# Substitutions in a minibinder against a DUF4442 protein

Target, a bacterial DUF4442 domain-containing protein (possibly one domain of it): MGADVAGGYMAMHKANQRGKSVSLAFKSVRGEFHKRPEAAVHFHCVEGEKIDRMLDETARTGERVNQEVHIIATCPTLHGDEPMAEFWLTLSLKIVK

Starting binder, 91 residues: GSEEEYEELKKEFIEELKKLPKDKKKLIKSFVKLILRIVMAWLDGGDDGTFSASSDEEVELNPEDTEKFMKVMRLLFRLAQRLIEIFAEKQ

Predicted structure:
Amino acid sequence: MGADVAGGYMAMHKANQRGKSVSLAFKSVRGEFHKRPEAAVHFHCVEGEKIDRMLDETARTGERVNQEVHIIATCPTLHGDEPMAEFWLTLSLKIVK
Amino acid sequence: GSEEEYEELKKEFIEELKKLPKDKKKLIKSFVKLILRIVMAWLDGGDDGTFSASSDEEVELNPEDTEKFMKVMRLLFRLAQRLIEIFAEKQ
């Protein structure tokens, strides 16, 4: 389960809620693995507000917006909220008018 | 077990993937490759590893296509979770 997928999924969901078509690109991802996954893993994009601001900006300006968003992977049954891995996704969005 | 659930999810994923336009299928296939690379790197590198990847792929999503695409993405997430569980059990 990729961190880019969690961040991109949130962006797609938010654009859909606004009734807008969006051009979406996943420019890059970097990640750090802290602990090996030994049970079910959950991915959380923790910057929903940043994605909202990106969508607002591109809707207002008509220009493409590129930002890095942070995703955290946890293994709740074994380690609670402790980050097992972290990812930084460079997400590119443009509202299509 | 987990393997049976994985195979059932895989069938559903393939069925839903076939309903997508060609450009969206291509993007999903790219995500599958990336996810497999991440999972394998994580399982191999474990306690102190890093990962990076770049892509030039871009997709335009209208609201109707977005909903169908997101359904396929949810199935892919569930498949990835089952795969991790299967590998964790086989340690």
């Amino acid at each position: 389960m990729g961190a880019d997928v969690a961040g991109g999924y949130m962006a797609m969901h938010k654009a859909n809620q606004r009734g807008k078509s969006v051009s979406l690109a996943f420019k890059s991802v970097r990640g750090e693995f802290h602990k090996r996954p030994e049970a079910a893993v959950h991915f959380h994009c923790v910057e929903g507000e940043k994605i909202d601001r990106m969508l607002d900006e591109t809707a207002r300006t008509g220009e493409r917006v590129n930002q890095e968003v942070h995703i955290i992977a946890t293994c709740p049954t074994l380690h609670g909220d402790e980050p097992m891995a972290e990812f930084w996704l460079t997400l590119s969005l443009k509202i299509v008018k | 077990g987990s393997e049976e659930e994985y195979e059932e999810l895989k069938k559903e994923f393939i069925e839903e993937l076939k309903k997508l336009p060609k450009d969206k299928k291509k993007l999903i296939k790219s995500f599958v490759k990336l996810i497999l690379r991440i999972v394998m790197a994580w399982l191999d590198g474990g306690d102190d590893g890093t990962f990076s990847a770049s892509s030039d792929e871009e997709v335009e999503l209208n609201p109707e296509d977005t909903e169908k695409f997101m359904k396929v993405m949810r199935l892919l997430f569930r498949l990835a979770q089952r795969l991790i569980e299967i590998f964790a059990e086989k340690q």

The site centres on a target strand running from V22 to F33, which pairs with the binder's two strands. The binder's second helix lies against target F26, F33, P37 and F87, and its third helix runs from the target helix bearing Y9, M12 and N16 to the loop around P37.

All structures here are computed, as is every verdict on whether binding rises, falls or holds. Substitutions always refer to the binder. Each mutant is built on the working design, the best so far, and compared with it.

## 1. W42I/S54H/E57F

Binder W42 packs among target F33, P37, V41, F43, A73, M84 and A85 and hydrogen-bonds to the K35 backbone. S54 and E57 only graze the target strand. How does this mutant fare?

Result: It is predicted to fare worse and is set aside. H54 and F57 add hydrogen bonds to the target backbone, but I42, despite reaching target F87, loses V41, A73, M84, A85 and the K35 bond. An underfilled pocket probably outweighs the gains.

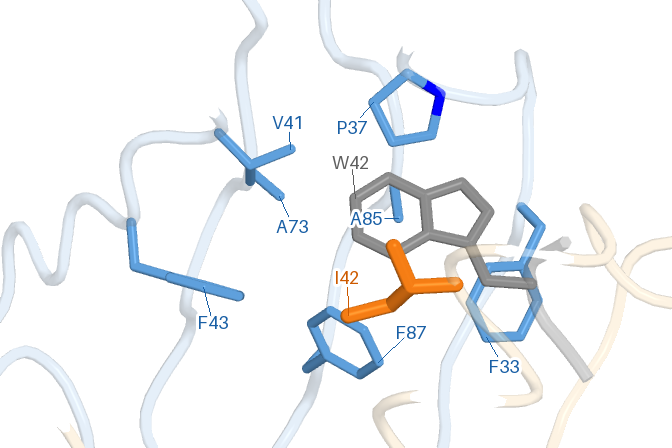
W42I near target F33, P37 and V41, with the old side chain gray, the new one orange and target residues blue. In every panel, a dashed line is a polar contact in that particular model; some don't hold up in repeat predictions, and the text doesn't count them.

## 2. F51I

Binder F51 packs on target V29 and F33 and pairs with the G31 backbone. Is F51I tolerated without loss of affinity?

Result: Yes, predicted affinity is about unchanged, and F51 stays. Isoleucine keeps the pairing and the F33 contact while trading V29 for G31, so the aromatic ring seems dispensable.

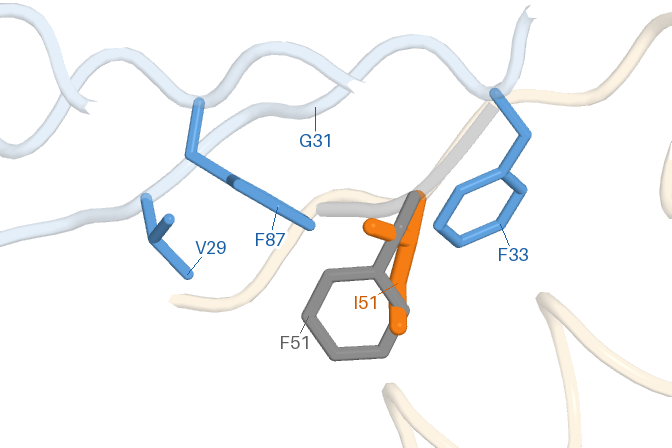
F51I beside target V29, G31, F33 and F87.

## 3. T66Q

Binder T66 rests against M12 and N16 of the target helix. In which direction does T66Q push binding?

Result: Upward, in the prediction, and this becomes the working design. Glutamine keeps both contacts and hydrogen-bonds to the target N16 side chain and the N16 and K20 backbone, although binder E67 loses its bond to N16. The longer amide apparently reaches polar groups at the helix end that threonine cannot.

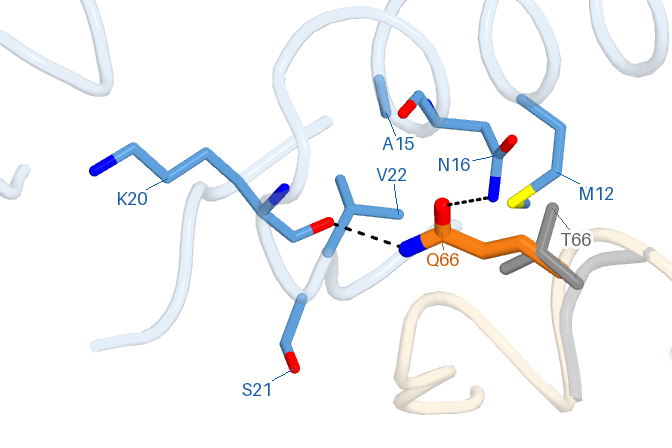
T66Q beside target M12, N16 and K20.

## 4. F51R/L61M/M73A

Binder F51 covers target V29 and F33, L61 packs on M12 and pairs with V22, and M73 brushes Y9. How does the mutant compare?

Result: It is predicted to fare about equally and is not adopted. R51 and M61 lose their packing but still make backbone bonds, with R51 now pairing with target V29. A73 packs on target Y9. New contacts from the second helix to target F26, V29 and L89 may offset the losses.

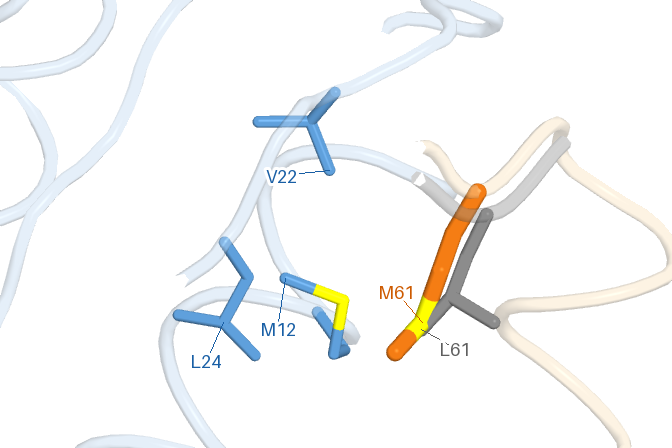
L61M beside target M12, V22 and L24.

## 5. S55L

Binder S55, in the loop between the strands, touches target F26 and pairs with the K27 backbone. Does affinity survive S55L?

Result: Yes, modelled affinity is about the same, and the working design stands. Leucine makes the same contacts as serine, so its extra hydrophobic surface seems to find little use in this setting.

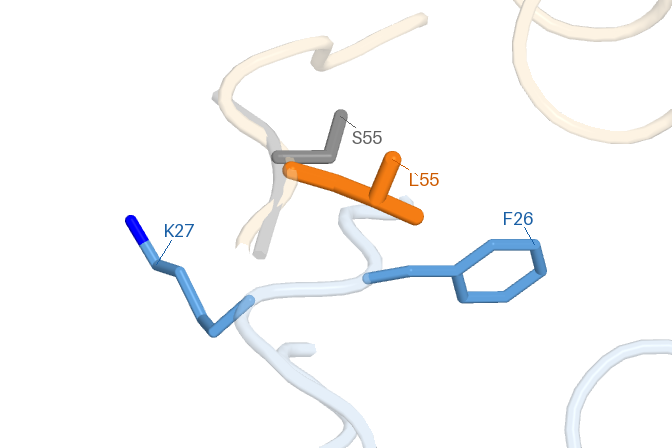
S55L beside target F26 and K27.

## 6. D48N

Binder D48 has only a glancing contact with target F33. Which way does D48N move binding?

Result: Predicted binding stays put, and D48 remains. Asparagine is just as marginal a contact, suggesting that the charge here matters little.

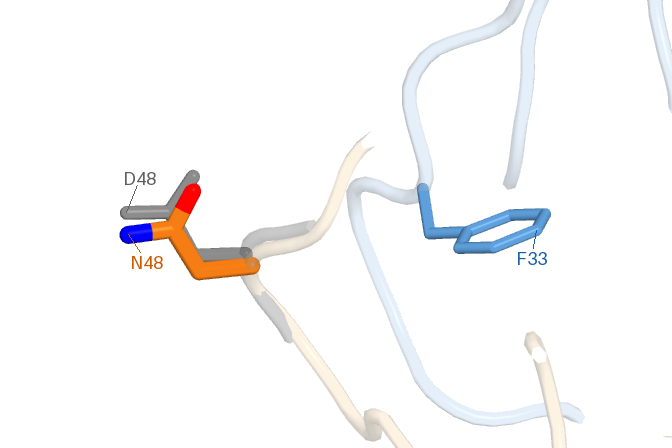
D48N near target F33.

## 7. F77W

Binder F77, in the third helix, packs on target A6. How does F77W fare against the working design?

Result: About equally, by computation, so F77 is kept. Tryptophan holds A6 and also reaches target F43. There appears to be room for the larger ring, but no clear reward.

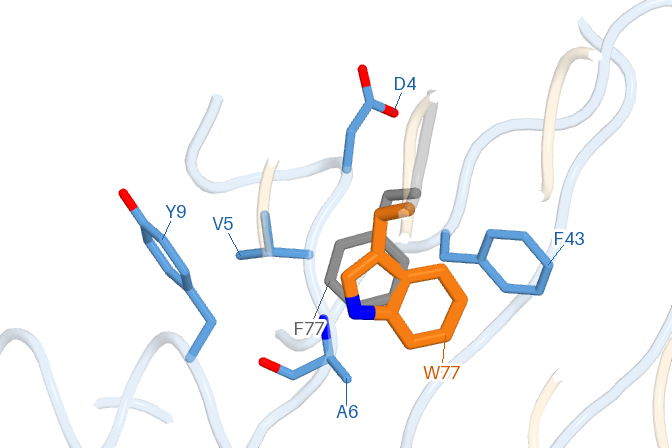
F77W near target A6, Y9 and F43.

## 8. W42A/D48G/S54E

Binder W42 fills the pocket between target F33 and P37, D48 skims F33, and S54 now packs on S28. Is this combination tolerated?

Result: No, predicted affinity is lost, and the mutant is dropped. G48 gains a backbone bond to target F33, but E54 hardly meets the target and A42 retains only P37. Emptying the pocket is the likeliest cause, though it is not tested alone here.

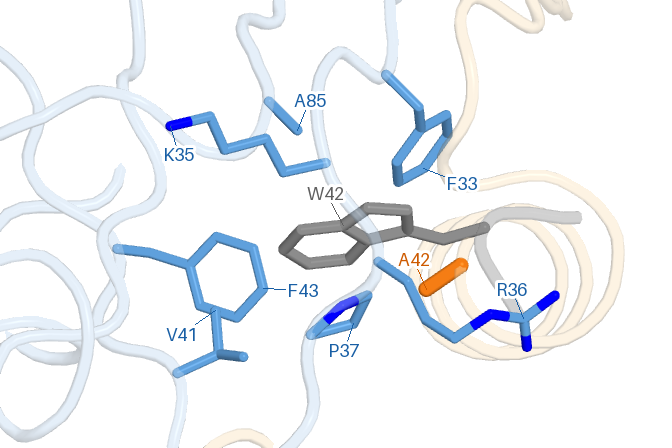
W42A among target F33, K35, P37 and V41.

## 9. I38R/N62Y/Q66T

Binder I38 packs on target F87, N62 grazes S21, and Q66 hydrogen-bonds to N16 and K20. In which direction do these substitutions push binding?

Result: Sharply downward in the prediction, and they are discarded. The model cannot place the binder reliably, so no new contacts can be read. Threonine at 66 gives up an earlier gain, but the starting binder docks with it. A charged arginine against hydrophobic F87 is a plausible further cause, and Y62 cannot be excluded.

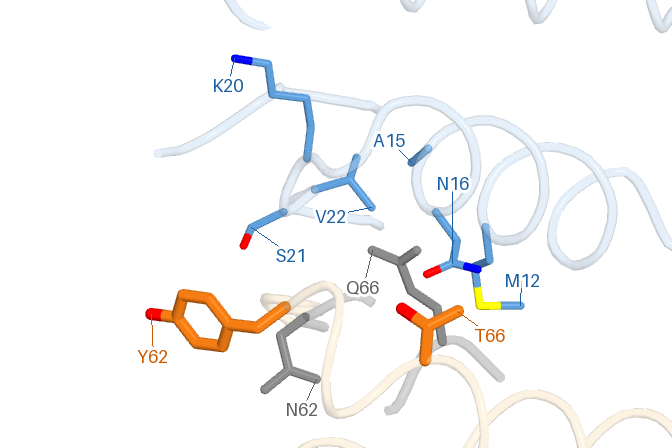
Q66T and N62Y near target N16, K20 and S21.

## 10. G45Q/S55L/E57M

Binder G45 has no lasting target contact, S55 touches F26 and pairs with K27, and E57 skims L24 to F26. How does this mutant fare?

Result: It is predicted to fare better and becomes the working design. Q45 packs on target F33, L55 spreads across F26 to V29, and M57 both packs on and pairs with F26. Binder D48 also gains a backbone bond to F33. Better coverage of the strand's aromatic residues probably helps. Since S55L alone is neutral, the gain seems to need at least one of its companions.

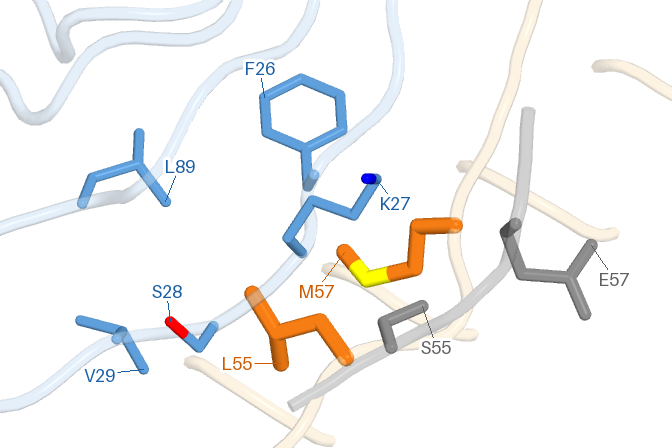
S55L and E57M along target F26, K27, S28 and V29.

## 11. A41L/F69N/R78I

Binder A41 packs on target F33, F69 packs on M12, and R78 lightly touches A3. Is affinity preserved in this mutant?

Result: No, a large loss is predicted, and the working design stands. L41 still meets F33, but N69 and I78 make no stable contact, and binder P63 and Q66 lose their bonds to target N16. Replacing the ring beside M12 with a small polar group may unsettle this end of the helix, though crowding by L41 could contribute.

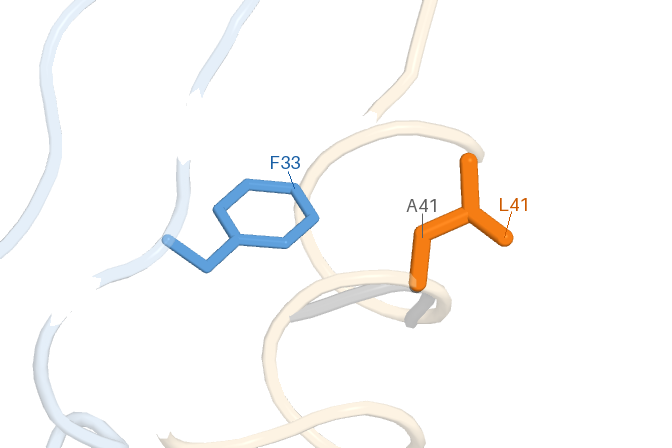
A41L beside target F33.

## 12. W42M

Binder W42 contacts target F33, P37, V41, A73, M84 and A85 and bonds to the K35 backbone. Which way does W42M push binding?

Result: Downward, by computation, so W42 stays. Methionine keeps F33, P37 and V41 and adds F43, but misses A73, M84 and A85 and cannot replace the indole's hydrogen bond. Nearby binder Q45, D47 and D48 also lose contacts. This single substitution suggests that hydrophobicity is not enough without tryptophan's size and ring NH.

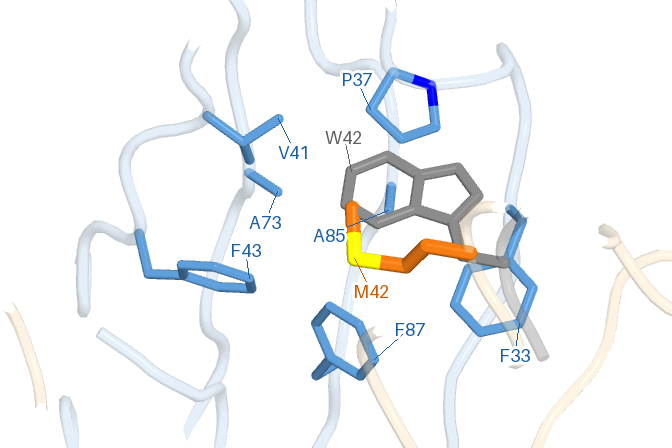
W42M among target F33, P37, V41, A73 and A85.

## 13. A41T/L43A/I84V

Binder A41 touches target F33, L43 packs on P37 and makes a backbone bond to R36, and I84 packs on P37 and V41. How does the mutant compare?

Result: It is predicted to fare worse and is set aside. T41 and V84 keep their partners, while A43 keeps the bond but loses P37. Thinner packing around this proline may be responsible, as may threonine's poorer fit in a helix.

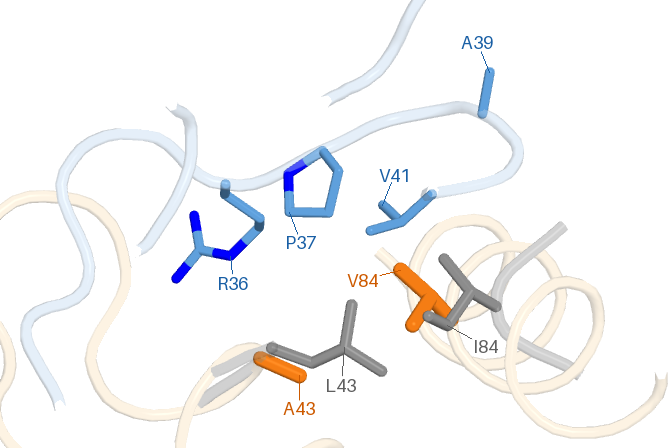
I84V and L43A near target R36, P37 and V41.

## 14. Q45L/A53N/E60Q

Binder Q45 packs on target F33, A53 pairs with V29, and E60 lies against S23 and V96. Are these substitutions tolerated?

Result: No, modelled affinity falls, and none is kept. L45 and N53 retain their contacts, while Q60 loses target S23. Farther off, binder P63 loses its bond to N16 and Q66 its packing on M12. These small changes do not single out a cause.

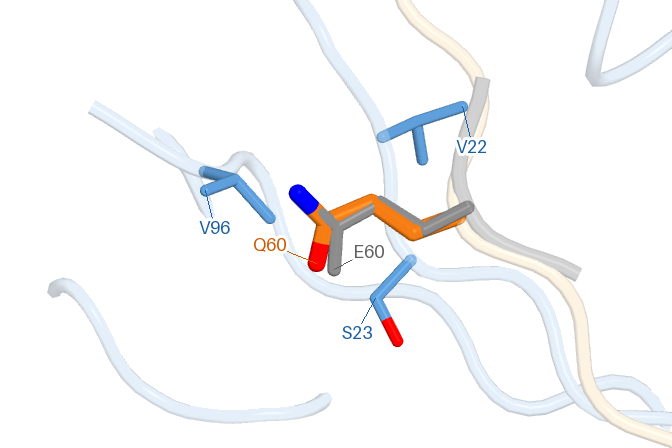
E60Q near target V22, S23 and V96.

## 15. F31Y

Binder F31, in the second helix, packs on target F26. In which direction does F31Y move binding?

Result: Nowhere, in the prediction, and F31 remains. Tyrosine leaves F26 and only brushes target A6, while binder Q81 gains a bond to target H42. The F26 contact from this position seems expendable.

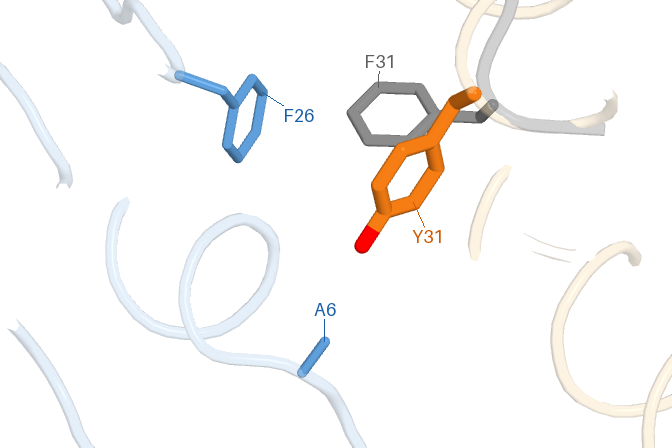
F31Y near target A6 and F26.

## 16. F77M

Binder F77 rests on target A6. How does F77M fare?

Result: It is expected to fare about equally and is not adopted. Methionine packs on target F43 instead, and binder Q81 loses its bond to the V41 backbone. Together with F77W, this suggests that various large hydrophobic side chains serve here.

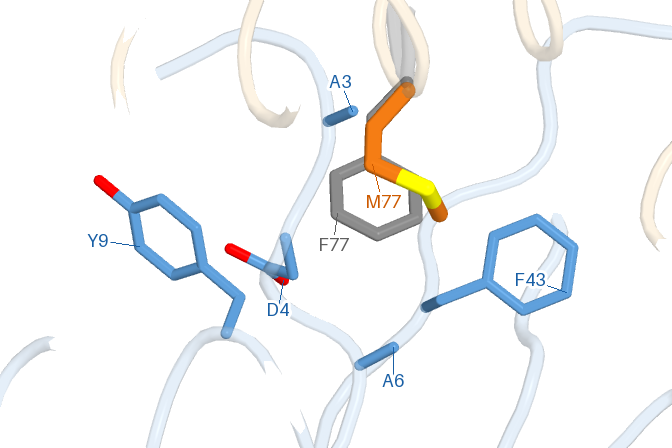
F77M near target A6, Y9 and F43.

## 17. M57K/E60Q/L61R

Binder M57 packs on and pairs with target F26, E60 touches S23 and V96, and L61 packs on M12 and pairs with V22. Does affinity hold in this mutant?

Result: No, predicted affinity drops steeply, and the mutant is discarded. K57 keeps only its backbone bond, Q60 and R61 disengage, and binder P63 loses target N16, G19 and K20. New bonds from binder D56 to F26 and K27 do not compensate. Methionine at 61 keeps the pairing in mutant 4, so placing charges against hydrophobic M12 and F26 is the likely problem.

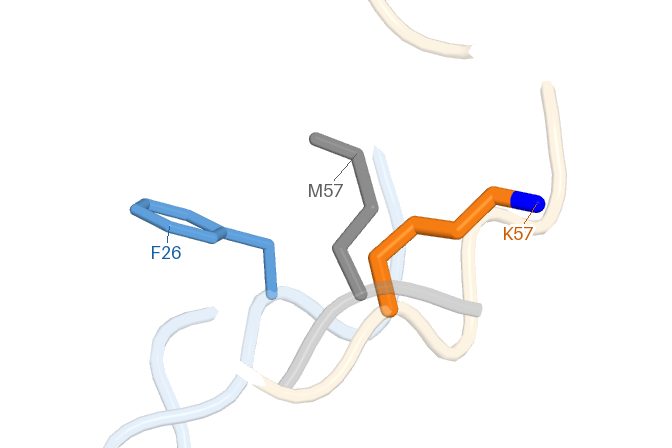
M57K beside target F26.

## 18. T50I/M70I/Q81Y

Binder T50 skims target G31 and F33, M70 packs on Y9, M12, H13 and N16, and Q81 bonds to the V41 backbone. Which way do these substitutions push binding?

Result: Downward, as modelled, so the working design stands. I50 remains peripheral, I70 loses target H13, and Y81 trades its hydrogen bond for packing on A40, V41 and H42. Binder R74 also stops packing on Y9. Shorter, branched isoleucine may fit the target helix less well, but its effect is not isolated.

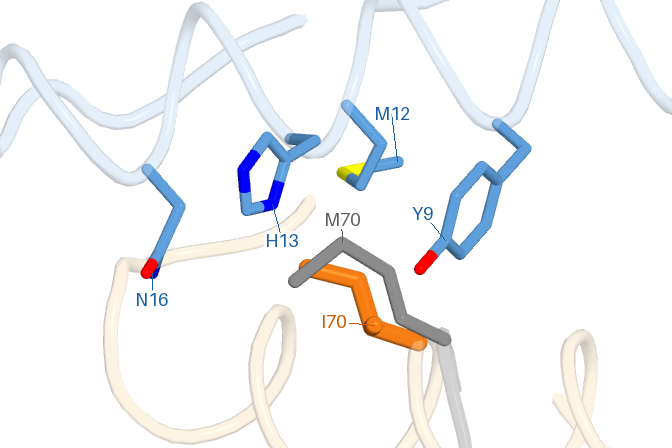
M70I beside target Y9, M12, H13 and N16.

## The final design

The best design is mutant 10, which carries G45Q/S55L/E57M/T66Q relative to the start. It is predicted to bind far better than the starting binder, with a confidently modelled interface.

Final binder: GSEEEYEELKKEFIEELKKLPKDKKKLIKSFVKLILRIVMAWLDQGDDGTFSASLDMEVELNPEDQEKFMKVMRLLFRLAQRLIEIFAEKQ

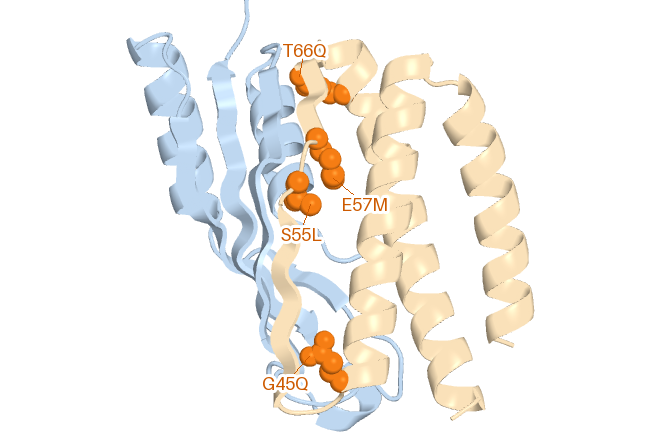
The final complex, with the target pale blue, the binder pale orange and side chains that differ from the start as orange spheres.

## What this target wants

The predictions favor tryptophan at binder position 42, filling the pocket by target F33 and P37, and glutamine at 66, hydrogen-bonding to target N16 and K20. Single substitutions support both.

They also favor continuous backbone pairing with target V22 to F33, with leucine at binder 55 and methionine at 57 covering F26, and glutamine at 45 against F33. These three are supported only as a group. Combined substitutions further suggest keeping hydrophobic side chains at binder 38 against target F87, at 43 against P37, and at 61, 69 and 70 against M12.

Binder positions 31, 48, 51 and 77 accept conservative changes without predicted benefit. The changes to avoid are shrinking W42 and, less certainly, putting charged or small polar side chains at 38, 57, 61 or 69, where the target presents a hydrophobic surface.